# Designing a minibinder against a Paraburkholderia CheY-like protein

A phenylalanine on one of the target's helices offers a broad aromatic face to a binder, with an aspartate on one side and a pair of valines on the other. This patch belongs to a CheY-like chemotaxis protein from Paraburkholderia, and the binder is a 64-residue helical miniprotein. Every structure and outcome here is an in silico prediction from a model, not a measurement.

Target sequence: MEPGTDIQGRRVLIVEDDFVVAQALCGLIEDAGAKVIGPIGWLDEALAYVRSNEDKFDSAVLDVNLHGEKSYAIADWLVERNVRFVFTTGYGADALDPAYASYPRCEKPFDPHVLFRAIASRAP

Starting binder: MLSPREVLERLREQYGEQGIEMIRRIARGSEPAREKRVELIEYLRRKYGFSYEQARAVLEVARQ

Co-folded model of the target and the binder:
């Protein structure tokens, strides 16, 4: 196991609008010994969830685009509460707004080492 | 019209082996919830404009 990729025992919120991608994420995360929260595919549902359930998860995997809407409001909420997360981008790099370009990201299809390293550490 | 094998190949191209393996797990019923198979069928119907039977045919090939 590479250093900093152990997510065993984590509770990972998945925000992803594509059924196949969401299921692939669930499999990767569960196979690594973590619990999946979600997946949630709509921006407004994900916002409502994080605001009412902040004690239920400790990290997140966050699709940049949710049915054509950017997920930045969720990222802002996560940053404010010091929750580790990784953006996921589509096949071919989705452009991130420069204000968000410094956050971790992982292209689809996922490299488990990149994905897990992004969420395994406690928030900086 | 795409055959079931052609659909699975397009899904492999789009999602890689990770996605195909998850599709096969769902099709084989190795997950305990039958709701995932229903969702996969509806996903395929929306994505390709399939009838229920056409989407089920993809799952049958994926089970193999």
């Amino acid at each position: 196991m590479e250093p900093g990729t152990d997510i065993q025992g984590r509770r990972v919120l998945i925000v992803e609008d594509d059924f196949v991608v969401a299921q692939a994420l669930c499999g990767l995360i569960e196979d690594a010994g973590a619990k999946v929260i979600g997946p949630i595919g709509w921006l407004d549902e994900a916002l409502a969830y994080v605001r009412s359930n902040e004690d239920k998860f400790d990290s997140a995997v966050l699709d940049v685009n949710l049915h054509g809407e950017k997920s930045y409001a969720i990222a802002d909420w996560l940053v404010e509460r010091n929750v580790r997360f990784v953006f996921t981008t589509g096949y071919g790099a989705d452009a991130l707004d420069p204000a968000y370009a410094s956050y971790p990201r992982c292209e689809k299809p996922f490299d488990p080492h990149v994905l897990f390293r992004a969420i395994a550490s406690r928030a900086p | 019209m795409l055959s079931p094998r052609e659909v699975l190949e397009r899904l492999r191209e789009q999602y890689g082996e990770q996605g195909i393996e998850m599709i096969r797990r769902i099709a084989r019923g190795s997950e305990p919830a039958r709701e995932k198979r229903v969702e996969l069928i509806e996903y395929l119907r929306r994505k390709y404009g399939f009838s229920y039977e056409q989407a089920r045919a993809v799952l049958e090939v994926a089970r193999q």

At the start, the binder's Ile26, Glu39, Leu40 and Tyr43 surround that phenylalanine, target Phe19, while its Tyr15, Ile23 and Tyr43 cover target Val20. All mutations are in the binder, and each variant is compared with its parent, the best design so far.

## Y15L and Q18A

Binder Tyr15, in a loop, hydrogen-bonds to target Asp18 and packs against it, Val20 and Val21. Binder Gln18, on helix 2, rests on target Phe110 and hydrogen-bonds to its backbone.

The variant comes out ahead in the prediction and becomes the parent. Leu15 keeps the valine contacts, Ala18 meets target Leu28, and binder Tyr43 takes over the hydrogen bond to target Asp18. Smaller side chains may let the helices settle together, though neither mutation can be credited alone.

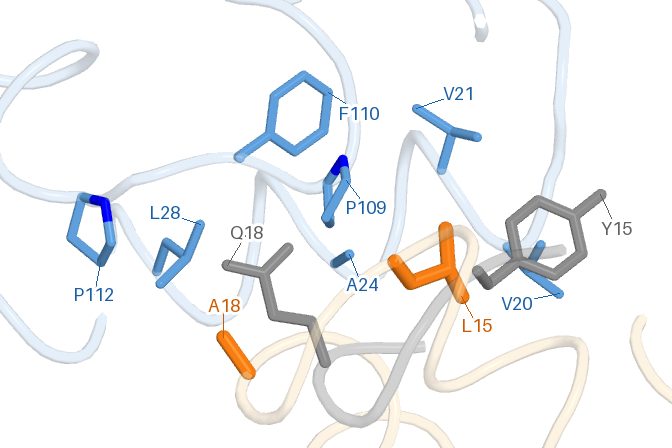
Y15L and Q18A near target Val20, Val21, Leu28 and Phe110, with old side chains in gray, new ones in orange and target residues in blue. Throughout, dashed lines are the polar contacts of just the one model drawn; the text counts only contacts that most of the models share.

## L15F and L40A

Binder Leu15 lies against target Val20 and Val21, and binder Leu40, on helix 3, against target Phe19.

Predicted affinity decreases sharply, and the model cannot place the binder reliably. Alanine may leave a gap beside target Phe19, or the new ring may crowd the valines; this pair cannot separate the two.

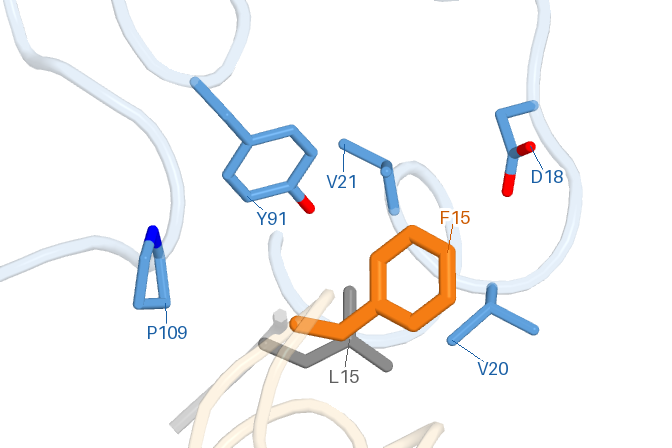
L15F beside target Asp18, Val20 and Val21.

## Y43L

Binder Tyr43, on helix 3, hydrogen-bonds to target Asp18 and packs against it and Val20.

This is a much poorer predicted binder, with no dependable docking arrangement. Leucine is shorter and cannot donate a side-chain hydrogen bond, so it probably leaves the aspartate without its partner.

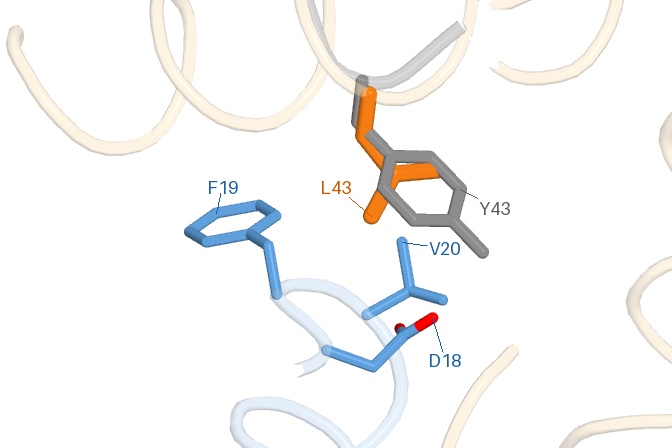
Y43L laid onto the parent's pose, with target Asp18, Phe19 and Val20.

## R25H

Binder Arg25, on helix 2, forms a salt bridge with target Asp31.

By the model, the variant is far less likely to bind, and its position is uncertain. Histidine is shorter and mostly uncharged at neutral pH, so it likely cannot sustain the ion pair.

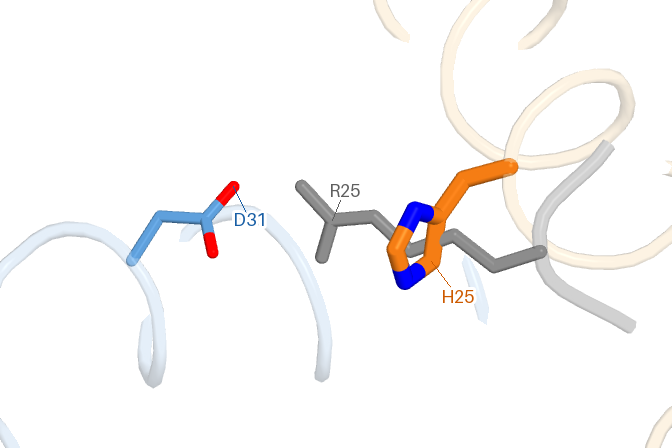
R25H opposite target Asp31.

## Y43I

Isoleucine now replaces binder Tyr43, the residue touching target Asp18 and Val20.

The variant falls far behind in the prediction, again without a trustworthy complex. Two aliphatic replacements with the same result suggest that hydrophobicity alone cannot stand in for the ring and hydroxyl.

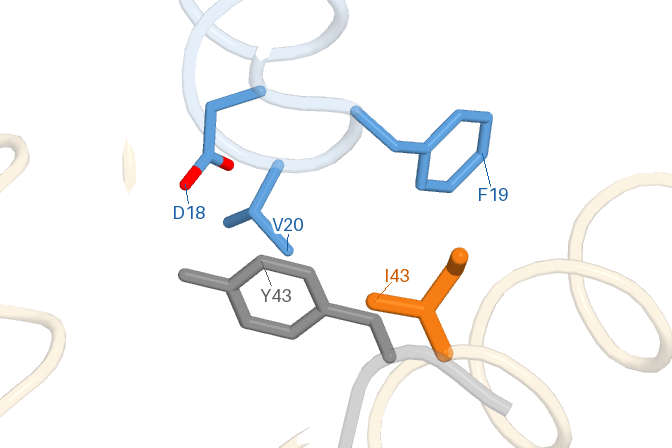
Y43I near target Asp18, Phe19 and Val20.

## L40E

This mutation puts an acid in place of binder Leu40, which leans on target Phe19.

Predicted affinity drops steeply, and no convincing binding mode emerges. Burying a carboxylate against an aromatic face probably costs hydration with little in return.

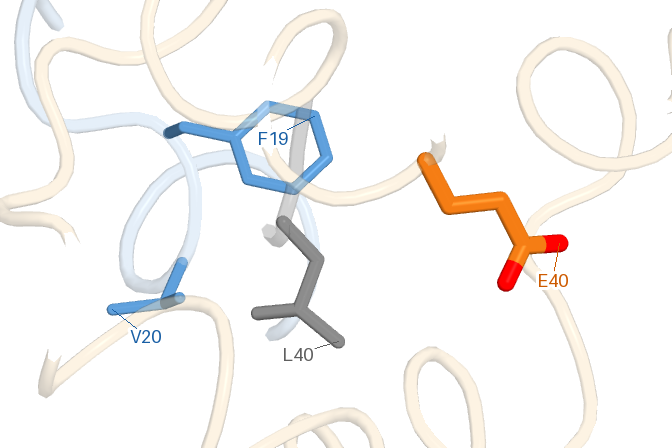
L40E overlaid on the parent's pose, beside target Phe19 and Val20.

## L11I and E39Q

Binder Leu11, on helix 1, only grazes target Val20. Binder Glu39, on helix 3, packs against target Phe19.

The pair gives a better predicted binder and is carried forward. Both positions keep their contacts, while binder Leu15 gains target Lys108 and Phe110, and binder Met22 gains target Ala24. A neutral amide may suit the aromatic ring better than an acid, but the isoleucine could also contribute.

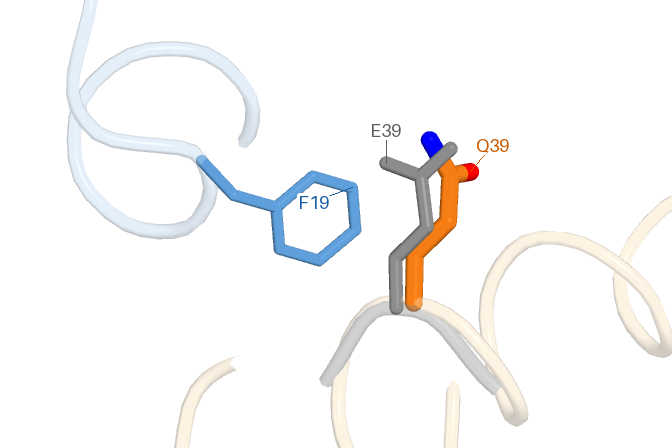
E39Q against target Phe19.

## L15F and M22V

Binder Leu15 now touches target Val20, Val21, Lys108 and Phe110. Binder Met22, on helix 2, lies across target Gln23 and Ala24.

This variant is much less likely to bind, by the model, which finds no reliable placement. Valine's branch near the backbone may disturb helix 2 or its fit, although the phenylalanine cannot be ruled out.

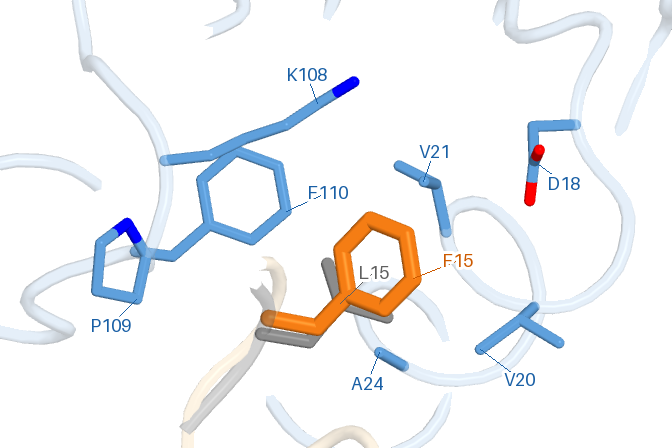
L15F among target Val20, Val21, Lys108 and Phe110.

## L15Q and Y43W

Binder Leu15 has those same neighbors, and binder Tyr43 hydrogen-bonds to target Asp18 while packing on it, Phe19 and Val20.

The variant comes out behind in the prediction. Trp43 preserves the tyrosine's contacts, including the hydrogen bond, but Gln15 merely brushes the target. Binder Met22 also trades target Ala24 for Gly27. Looser packing at position 15 is a plausible cause, though tryptophan's bulk may matter too.

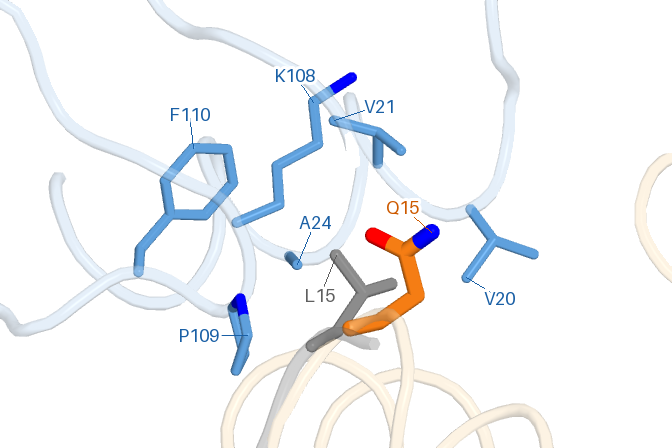
L15Q near target Val20, Val21, Lys108 and Phe110.

## G19A

Binder Gly19, within helix 2, makes only glancing contact with target Ala24.

Predicted affinity increases, making this the new parent. Ala19 lightly touches target Val20 and Ala24, binder Met22 shifts from target Ala24 to Gly27, and binder Leu15 loses target Phe110. These contacts hardly explain the gain, which may reflect alanine's stronger preference for helices.

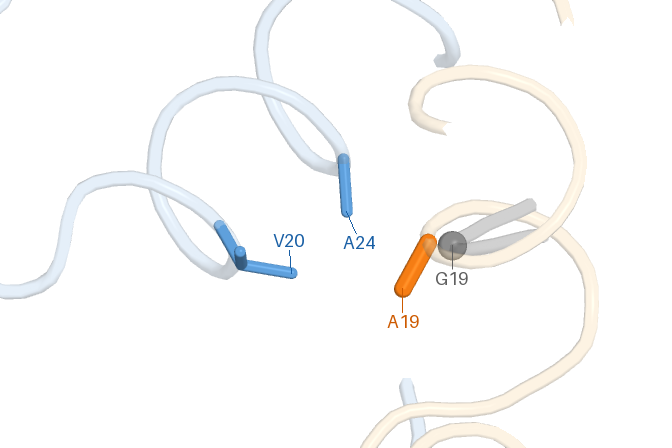
G19A facing target Val20 and Ala24.

## M22K and L40M

Binder Met22 rests on target Gln23 and Gly27, and binder Leu40 on target Phe19.

The result is a far poorer predicted binder. Yet Lys22 keeps target Gln23 and forms a salt bridge with target Glu30, Met40 reaches target Phe19 and Val20, and binder Gln14 gains target Tyr91. The contacts do not account for the drop, and a new salt bridge evidently guarantees nothing.

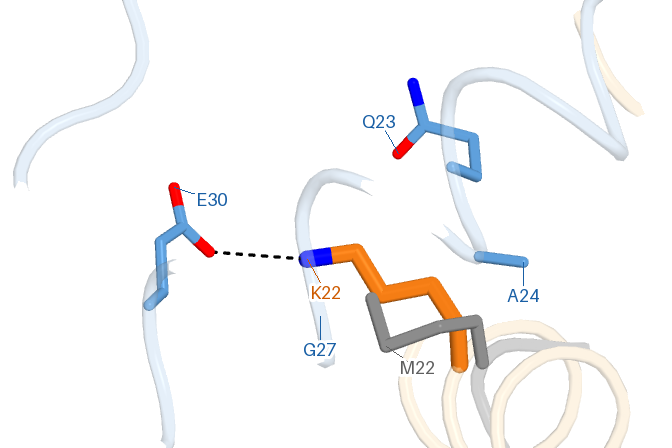
M22K with target Gln23, Gly27 and Glu30.

## L15Y

This restores the original tyrosine in place of binder Leu15, which contacts target Val20, Val21 and Lys108.

Predicted affinity is essentially unchanged, so the parent stays. Tyr15 packs only on target Val21. The loop apparently tolerates a ring, hinting that the earlier L15F variants suffered from their accompanying mutations.

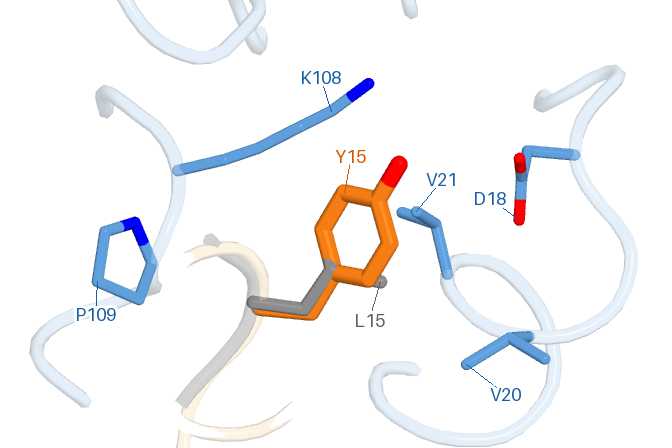
L15Y near target Val20, Val21 and Lys108.

## M22E and Y43L

Binder Met22 contacts target Gln23 and Gly27, while binder Tyr43 engages target Asp18, Phe19 and Val20.

The variant lands far behind in the prediction, with no credible docked structure. Y43L alone did the same in an earlier parent, so little can be concluded about the glutamate.

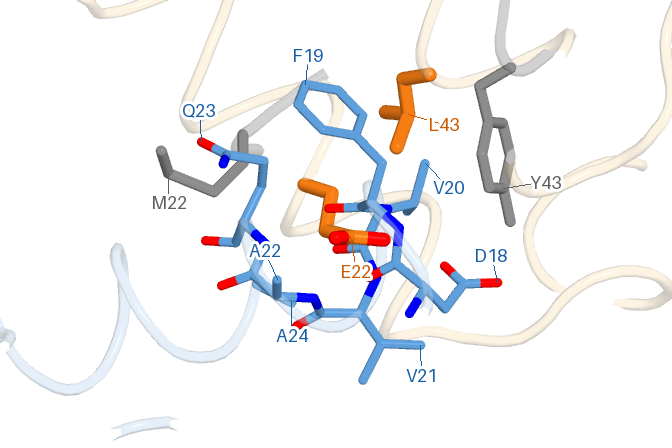
Y43L and M22E laid onto the parent's pose, with target Asp18, Phe19, Val20 and Gln23.

## I26V

Binder Ile26, on helix 2, packs against target Phe19.

By the model, binding becomes less likely. Val26 has no persistent target contact, binder Tyr43 loses target Phe19, and binder Lys47 loses a salt bridge with target Asp18. Binder Met22 also moves from target Gly27 to Val20. Removing one carbon seems to loosen the whole cluster around the ring.

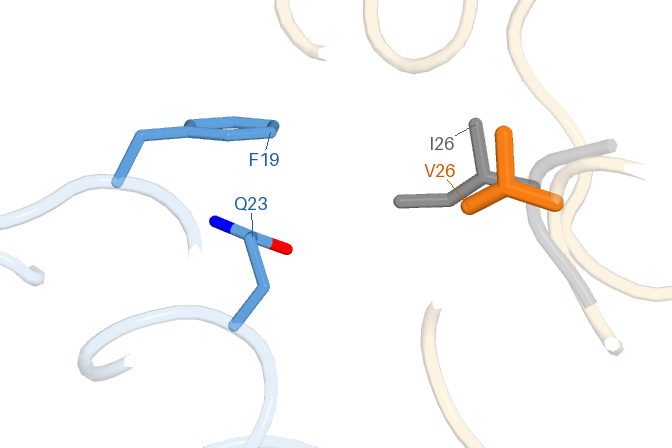
I26V beside target Phe19 and Gln23.

## M22A

This mutation trims binder Met22, which spans target Gln23 and Gly27, to a methyl group.

The variant comes out ahead in the prediction and replaces the parent. Ala22 still touches target Gln23, and binder Ile26 now reaches that residue too. A small, helix-friendly side chain probably allows a closer approach, which the branched valine may not.

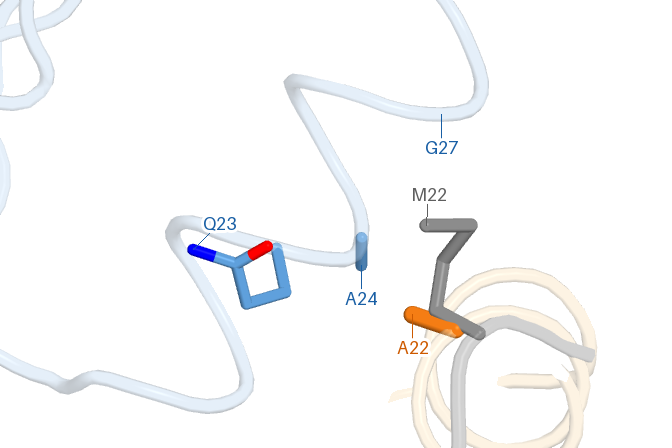
M22A opposite target Gln23, Ala24 and Gly27.

## I11L and L15F

Binder Ile11 just skims target Val20, and binder Leu15 packs on target Val20 and Val21.

The prediction is about level, and the parent is retained. Leu11 makes no lasting target contact, while Phe15 sits against target Asp18 and Val21. This again suggests room for an aromatic residue in the loop.

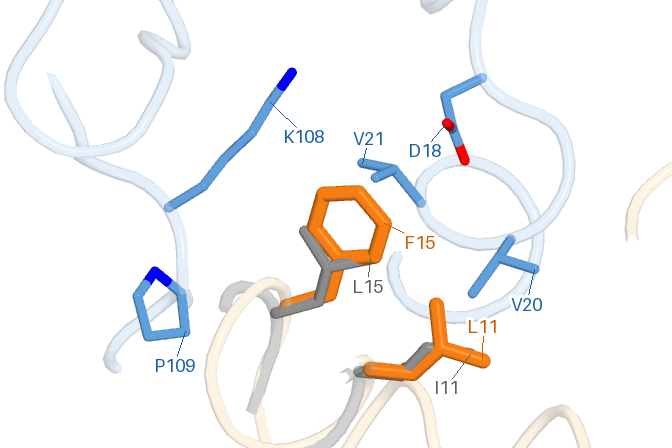
L15F and I11L with target Asp18, Val20 and Val21.

## What this target wants from a binder

The best design carries L11I, Y15L, Q18A, G19A, M22A and E39Q. It is a far better predicted binder than the start, with a confidently modelled interface.

Final binder: MLSPREVLERIREQLGEAAIEAIRRIARGSEPAREKRVQLIEYLRRKYGFSYEQARAVLEVARQ

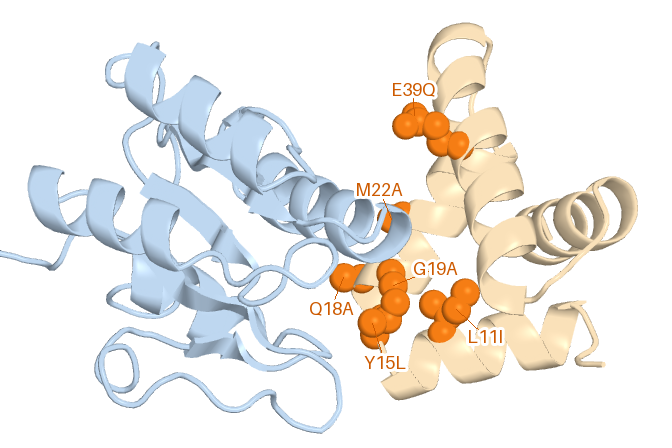
The final complex, with the target in pale blue, the binder in pale orange and side chains that differ from the start as orange spheres.

The predictions favor a snug shell around target Phe19, made of binder Ile26, Leu40 and Tyr43, with Gln39 alongside. Binder Ile23 and Leu15 cover the neighboring valines, and position 15 also accommodates tyrosine or phenylalanine.

They also favor an aromatic hydrogen-bond donor at binder position 43 for target Asp18, and arginine at 25 for target Asp31. Binder Gln14 on target Tyr91 and binder Lys36 on target Gln23 complete the modelled interface, though neither was varied.

Where helix 2 faces the target's helix, the predictions favor alanine at binder positions 19 and 22, and possibly 18, which changed only in a pair. They argue against an acid at 40, a shorter side chain at 26, histidine at 25, and leucine or isoleucine at 43.